# Mutating a minibinder against ApaG

The target was the protein ApaG from Hyphomicrobiales: METAVTHGIEVRAEAFFLEERSNPDEDEFVWSYHIEIINHGSHPVRLVSRHWTITNADGASEIVEGSGVVGKQPLLESGGQFEYSSAAPLDTPSGIMVGHYMIERGAEELLQVTIPPMSLDSPYEDRAYH

The starting design was a 91-residue minibinder: EEGFDYLIKRAEESSGKEERQLFNIIKALNLLYMAARKMGDDKLVEEVLALMDKFRENPELTPEEIAKEIKEFVKNTPQLKQYEEEVKSIL

All structures and effects on binding described here were computed rather than measured.

## 1. R20H+N30L

On binder helix 2, Arg20 formed a salt bridge with target Glu14 and touched His34. Binder Asn30 lay against target Phe16 and Leu18 and hydrogen-bonded to the backbone of Phe17 and Glu19. The mutant ranked far worse than the starting parent and had no reliable pose. Losing either set of polar contacts could have been responsible.

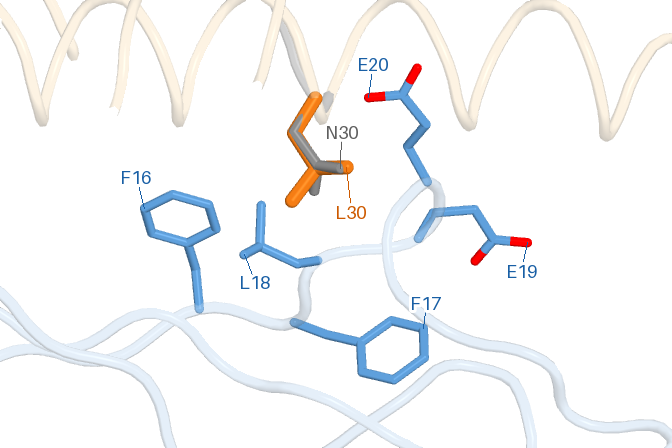
N30L overlaid on the parent's pose, with the old side chain gray, the new one orange and target residues Phe16 through Glu20 blue. These views use one predicted model apiece and draw its polar contacts as dashes; the text counts only contacts that most of the models share.

## 2. K27E

Binder Lys27, on helix 2, paired with target Glu14 and rested on Phe16. Reversing its charge was predicted to be very harmful. No dependable pose emerged, probably because an attraction to target Glu14 had become a repulsion.

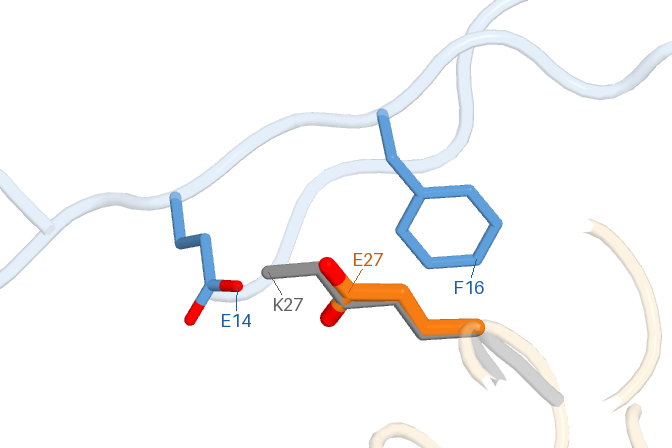
K27E overlaid on the parent's pose, beside target Glu14 and Phe16.

## 3. F4Y+E19K

Binder Phe4, on helix 1, touched target Glu20. Binder Glu19, on helix 2, hydrogen-bonded to target His34 and Ser85, touched Tyr84 and sat near the similarly charged Glu83. The pair came out far behind in the prediction. The binder could not be placed confidently, and neither mutation could be singled out.

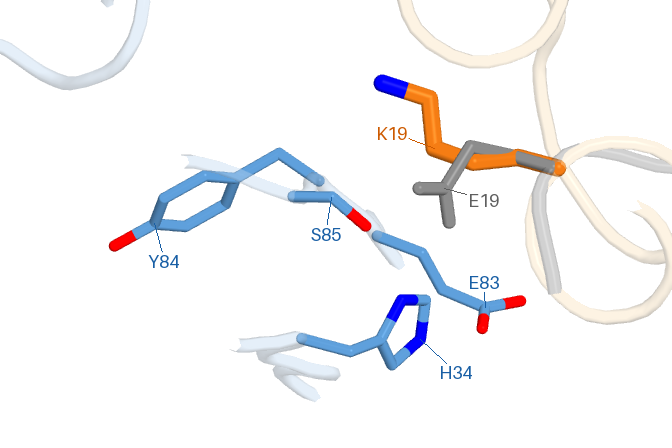
E19K overlaid on the parent's pose, near target His34, Glu83, Tyr84 and Ser85.

## 4. F4M

Here binder Phe4, which lay against target Glu20, was changed alone. The mutant ranked far better and became the parent. Met4 reached target Leu18 as well as Glu20. Binder Asp5 gained packing against target Arg21, while binder Met52 touched target Glu20 and binder Asn30 bonded to that residue's backbone. A flexible chain may have let the helices settle where a rigid ring had not.

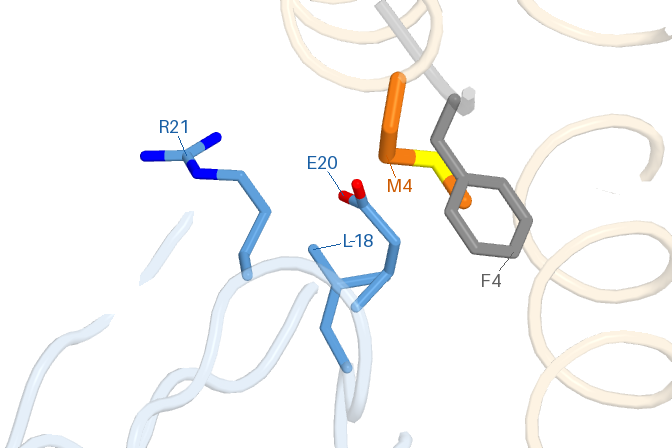
F4M beside target Leu18, Glu20 and Arg21.

## 5. E2S+S15T

Both positions lay in binder loops: Glu2 sat near the negative charge of target Glu20, and Ser15 only grazed target Lys72. The pair was expected to enhance affinity and was carried forward.

Ser2 hardly contacted the target, while Thr15 nestled against target Lys72 and Phe82. Binder Met4 also reached target Arg21, and binder Glu12 gained a hydrogen bond to target Ser86. Less repulsion, threonine's extra methyl group or both could explain the gain.

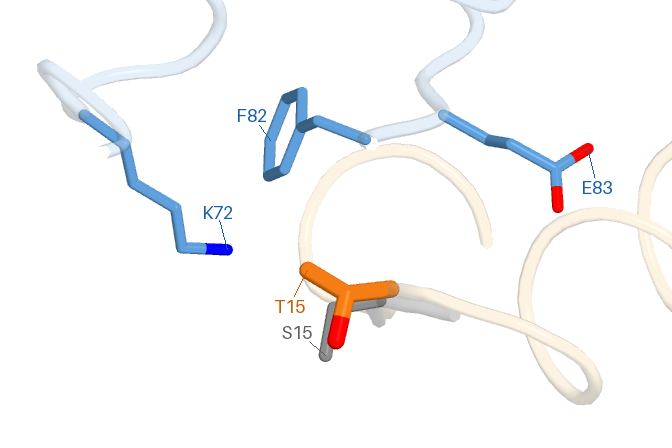
S15T beside target Lys72, Phe82 and Glu83.

## 6. M4W

Binder Met4 now contacted target Leu18, Glu20 and Arg21. With tryptophan there, the design ranked far worse. Trp4 kept the first two contacts but missed Arg21, as did the packing from binder Asp5, and binder Glu12 lost its hold on target Ser86. The bulky ring probably nudged helix 1 out of place.

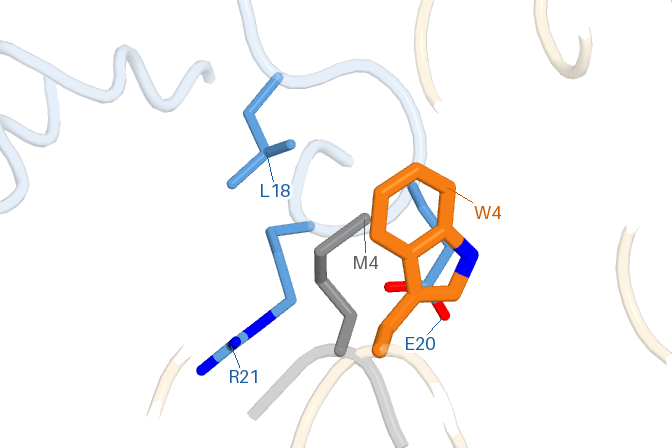
M4W with target Leu18, Glu20 and Arg21.

## 7. E12D+N30A

Binder Glu12, on helix 1, hydrogen-bonded to target Ser86, and binder Asn30 to the target backbone at Phe17, Glu19 and Glu20. Shortening both was expected to reduce affinity sharply, and no trustworthy pose remained. Alanine cannot make side-chain hydrogen bonds and aspartate may have fallen short, but their effects were not separated.

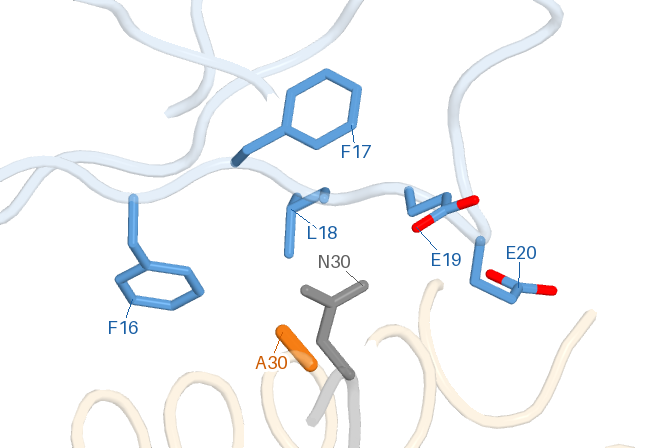
N30A beside target residues Phe16 through Glu20.

## 8. T15R

Binder Thr15 leaned on target Lys72 and Phe82. Arginine was predicted to be harmless but no improvement, so threonine stayed. Arg15 kept both contacts while bringing a positive charge near Lys72. Binder Glu12 lost target Ser86, and binder Leu49 lost target Glu20. Packing by arginine's long stem may have offset these costs.

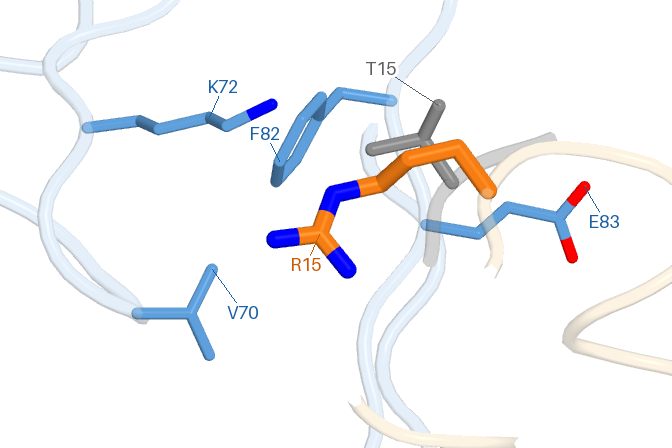
T15R among target Val70, Lys72, Phe82 and Glu83.

## 9. E19H+K27F

Binder Glu19 hydrogen-bonded to target His34 and Ser85, while binder Lys27 bridged to target Glu14. Putting rings at both positions left the mutant far behind in the prediction, without a reliable pose. Phenylalanine cannot form the salt bridge, a plausible cause, although histidine may also have fitted poorly.

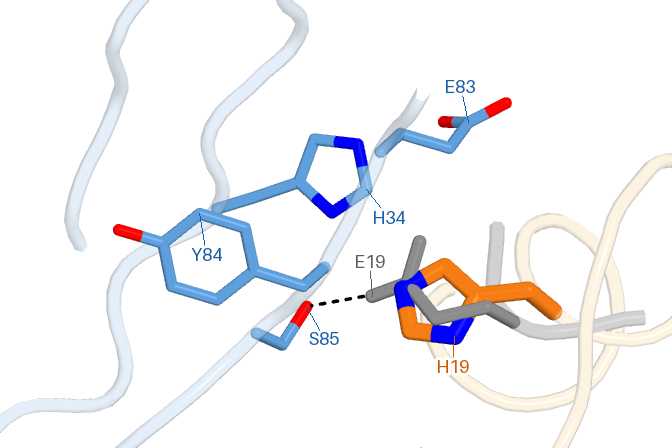
E19H near target His34, Glu83, Tyr84 and Ser85.

## 10. N30W

Binder Asn30 sat against target Phe16 and Leu18, its amide bonded to the nearby backbone. Tryptophan was predicted to be very harmful, and the binder's placement became uncertain. The large indole probably could neither fit this close to the target backbone nor reproduce the amide's hydrogen bonds.

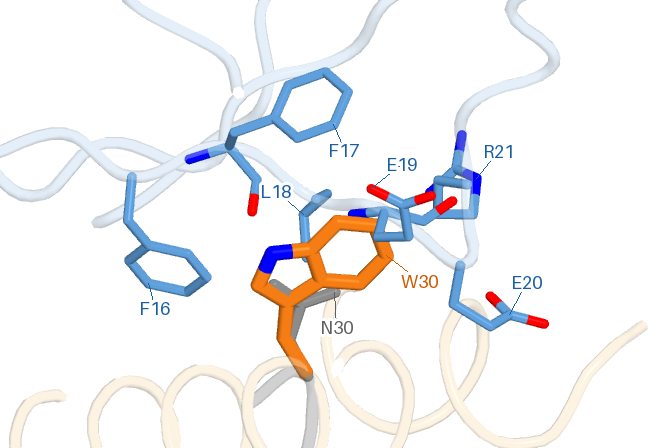
N30W overlaid on the parent's pose, beside target residues Phe16 through Arg21.

## 11. M4R+I26E

Binder Met4 touched target Leu18, Glu20 and Arg21, and binder Ile26, on helix 2, rested on target Phe16. With both positions charged, the mutant ranked far worse. It adopted a different pose, in which Arg4 had no consistent partner and Glu26 hydrogen-bonded to target Thr53 and touched Val98. The original hydrophobic contacts likely could not accommodate one or both charges.

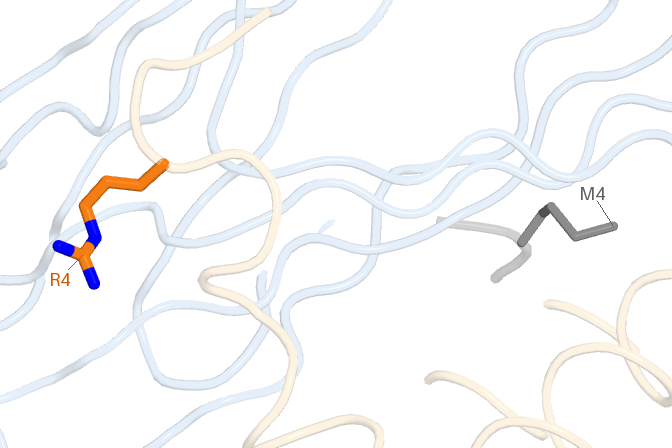
M4R with the parent binder superimposed on the mutant and no target residues drawn.

## 12. I26F

Binder Ile26, the neighbor of target Phe16, was next swapped alone for an aromatic residue. This was expected to reduce affinity greatly. Phe26 still touched Phe16 and added target Ser32, but binder Met4 lost target Arg21 and binder Asp5 came near the acidic target Glu20. The larger side chain may have shifted the binder at the expense of helix 1.

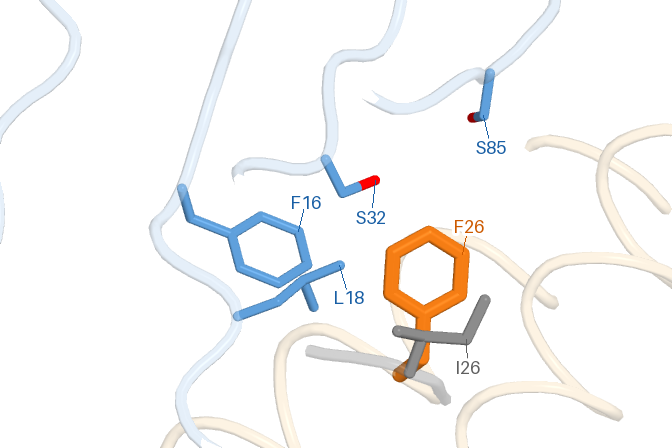
I26F among target Phe16, Leu18, Ser32 and Ser85.

## 13. E19A

Binder Glu19 hydrogen-bonded to target His34 and Ser85 and touched Tyr84, with target Glu83 close by. The alanine mutant came out far ahead in the prediction and became the parent.

Ala19 only brushed those residues, but binder Gly16 gained a backbone-to-backbone hydrogen bond with target Glu83. Binder Arg20 lost a hydrogen bond to target His34, and binder Met34 lost contact with target Pro123. Removing bulk and charge repulsion apparently let the loop approach the target strand, outweighing the lost bonds.

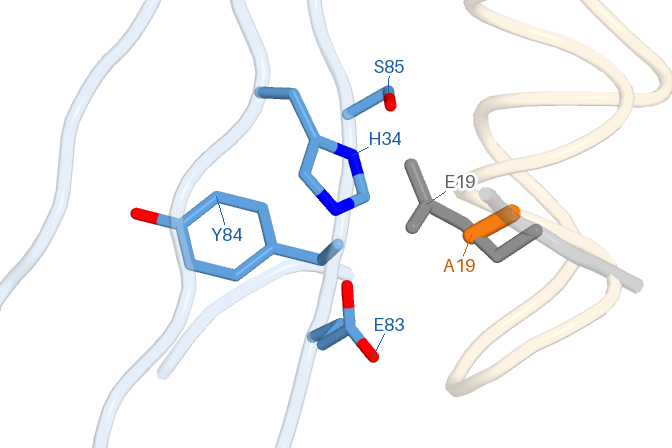
E19A facing target His34, Glu83, Tyr84 and Ser85.

## 14. R20S+K27R

Binder Arg20 now bridged target Glu14 and Glu83, while binder Lys27 contacted target Glu14 and Phe16. The mutant ranked worse. Arg27 preserved lysine's contacts, whereas Ser20 only skimmed target His34 and Glu83. The missing Arg20 salt bridges were the likelier cause, though neither mutation was tested alone.

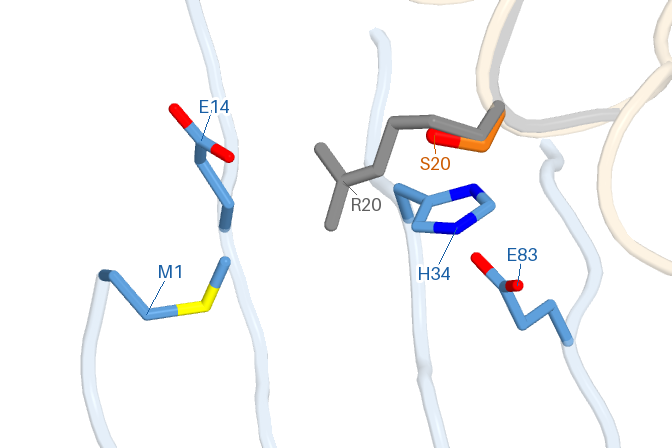
R20S near target Met1, Glu14, His34 and Glu83.

## 15. M4Y

Tyrosine replaced binder Met4 against target Leu18, Glu20 and Arg21. The mutation was predicted to be very harmful. Tyr4 touched the same residues, yet hydrogen bonds vanished between binder Glu12 and target Ser86 and between binder Asn30 and the target Glu20 backbone. Again, a rigid ring seemed to disturb the fit elsewhere.

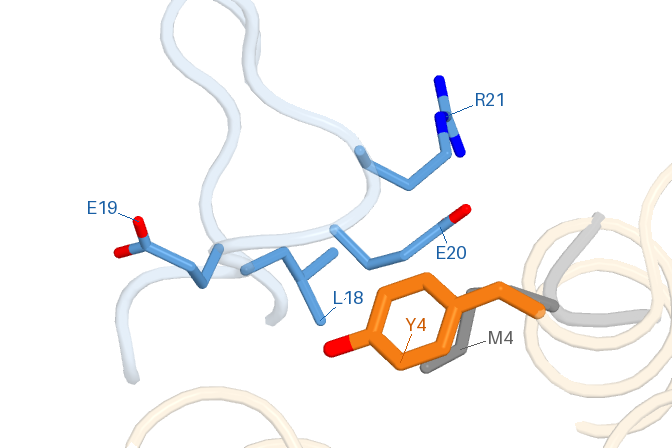
M4Y beside target residues Leu18 through Arg21.

## 16. E12N+N30E

Binder Glu12 bonded to target Ser86, and binder Asn30 engaged the target stretch from Phe16 to Glu20. The pair came out behind in the prediction. Asn12 bonded to target Ser86 and the Ser85 backbone, and binder Arg20 regained its bond to target His34. Glu30 kept backbone bonds to target Glu19 and Glu20 but lost Phe16 and Phe17. Its carboxylate lacks asparagine's hydrogen-bond donor, which may have contributed.

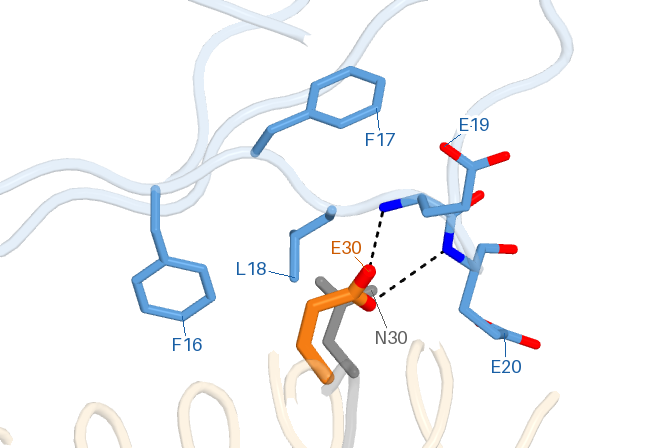
N30E alongside target residues Phe16 through Glu20.

## 17. A19W

Binder Ala19 made only glancing contact with target His34, Glu83, Tyr84 and Ser85. Tryptophan in its place ranked far worse and yielded no dependable pose. There was probably too little room against the target strand for so large a ring.

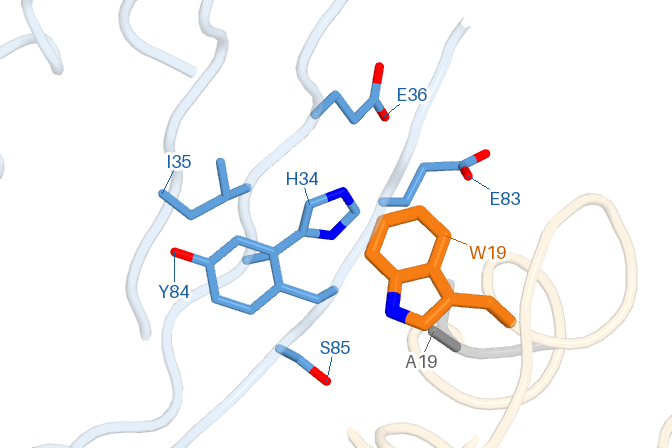
A19W near target His34 through Glu36 and Glu83 through Ser85.

## 18. S2T

Ser2, near the binder's N-terminus, scarcely reached target Arg21. Threonine ranked about the same and was not kept. Thr2 made no persistent target contact, so its extra methyl group presumably had little to act on.

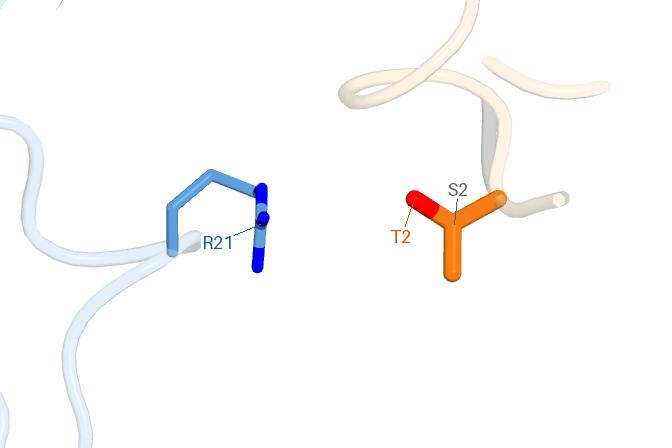
S2T near target Arg21.

## 19. M4H

Histidine took the place of binder Met4, next to target Leu18, Glu20 and Arg21. The mutation was expected to reduce affinity. His4 hydrogen-bonded to Glu20 but gave up Leu18 and Arg21. Binder Glu12 and Asn30 each lost a hydrogen bond, and target Glu20 lost binder Leu49 while coming close to binder Asp5. The new polar bond apparently could not replace methionine's flexible packing.

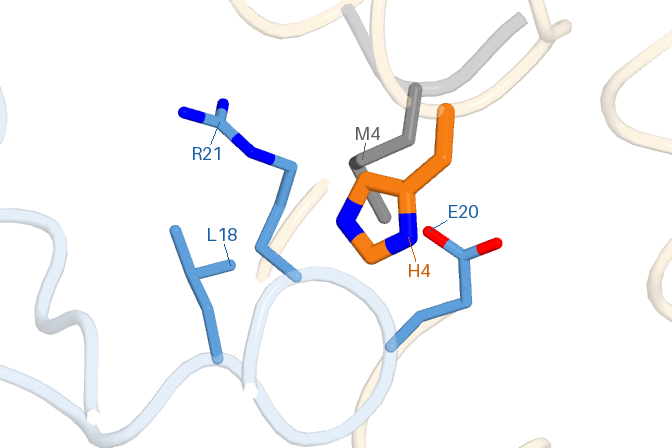
M4H next to target Leu18, Glu20 and Arg21.

## What the predictions favor

The best design carried E2S+F4M+S15T+E19A and ranked far better than the start: ESGMDYLIKRAEESTGKEARQLFNIIKALNLLYMAARKMGDDKLVEEVLALMDKFRENPELTPEEIAKEIKEFVKNTPQLKQYEEEVKSIL

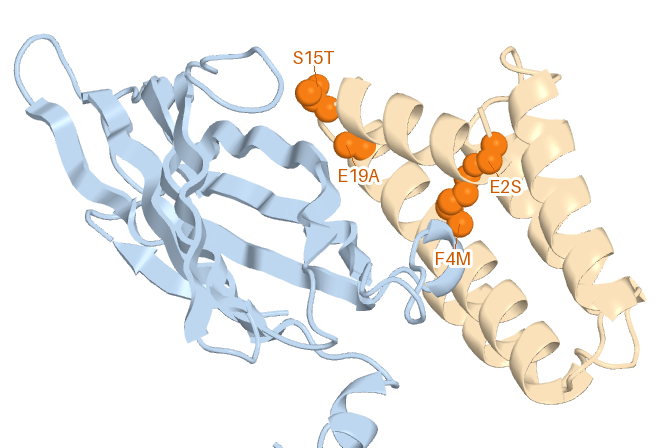
The final complex, with the target pale blue, the binder pale orange and side chains that differ from the start as orange spheres.

Helix 2 carried much of the modelled interface, with binder Phe23, Ile26, Lys27 and Asn30 gathered around target Phe16. Phe23 was never varied. The predictions favored isoleucine over phenylalanine at binder position 26, a small amide at 30 to bond with the target backbone, and positive side chains at 20 and 27 facing target Glu14, with Arg20 also reaching target Glu83.

Around that core, they favored flexible methionine at binder position 4 and small, uncharged alanine at 19. Neutral serine at 2 and threonine at 15 helped as a pair, and each position tolerated another substitution. The predictions argued against rings at 4, bulk at 19, 26 or 30, and acidic residues at 19 or 27, where they would face the target's own glutamates.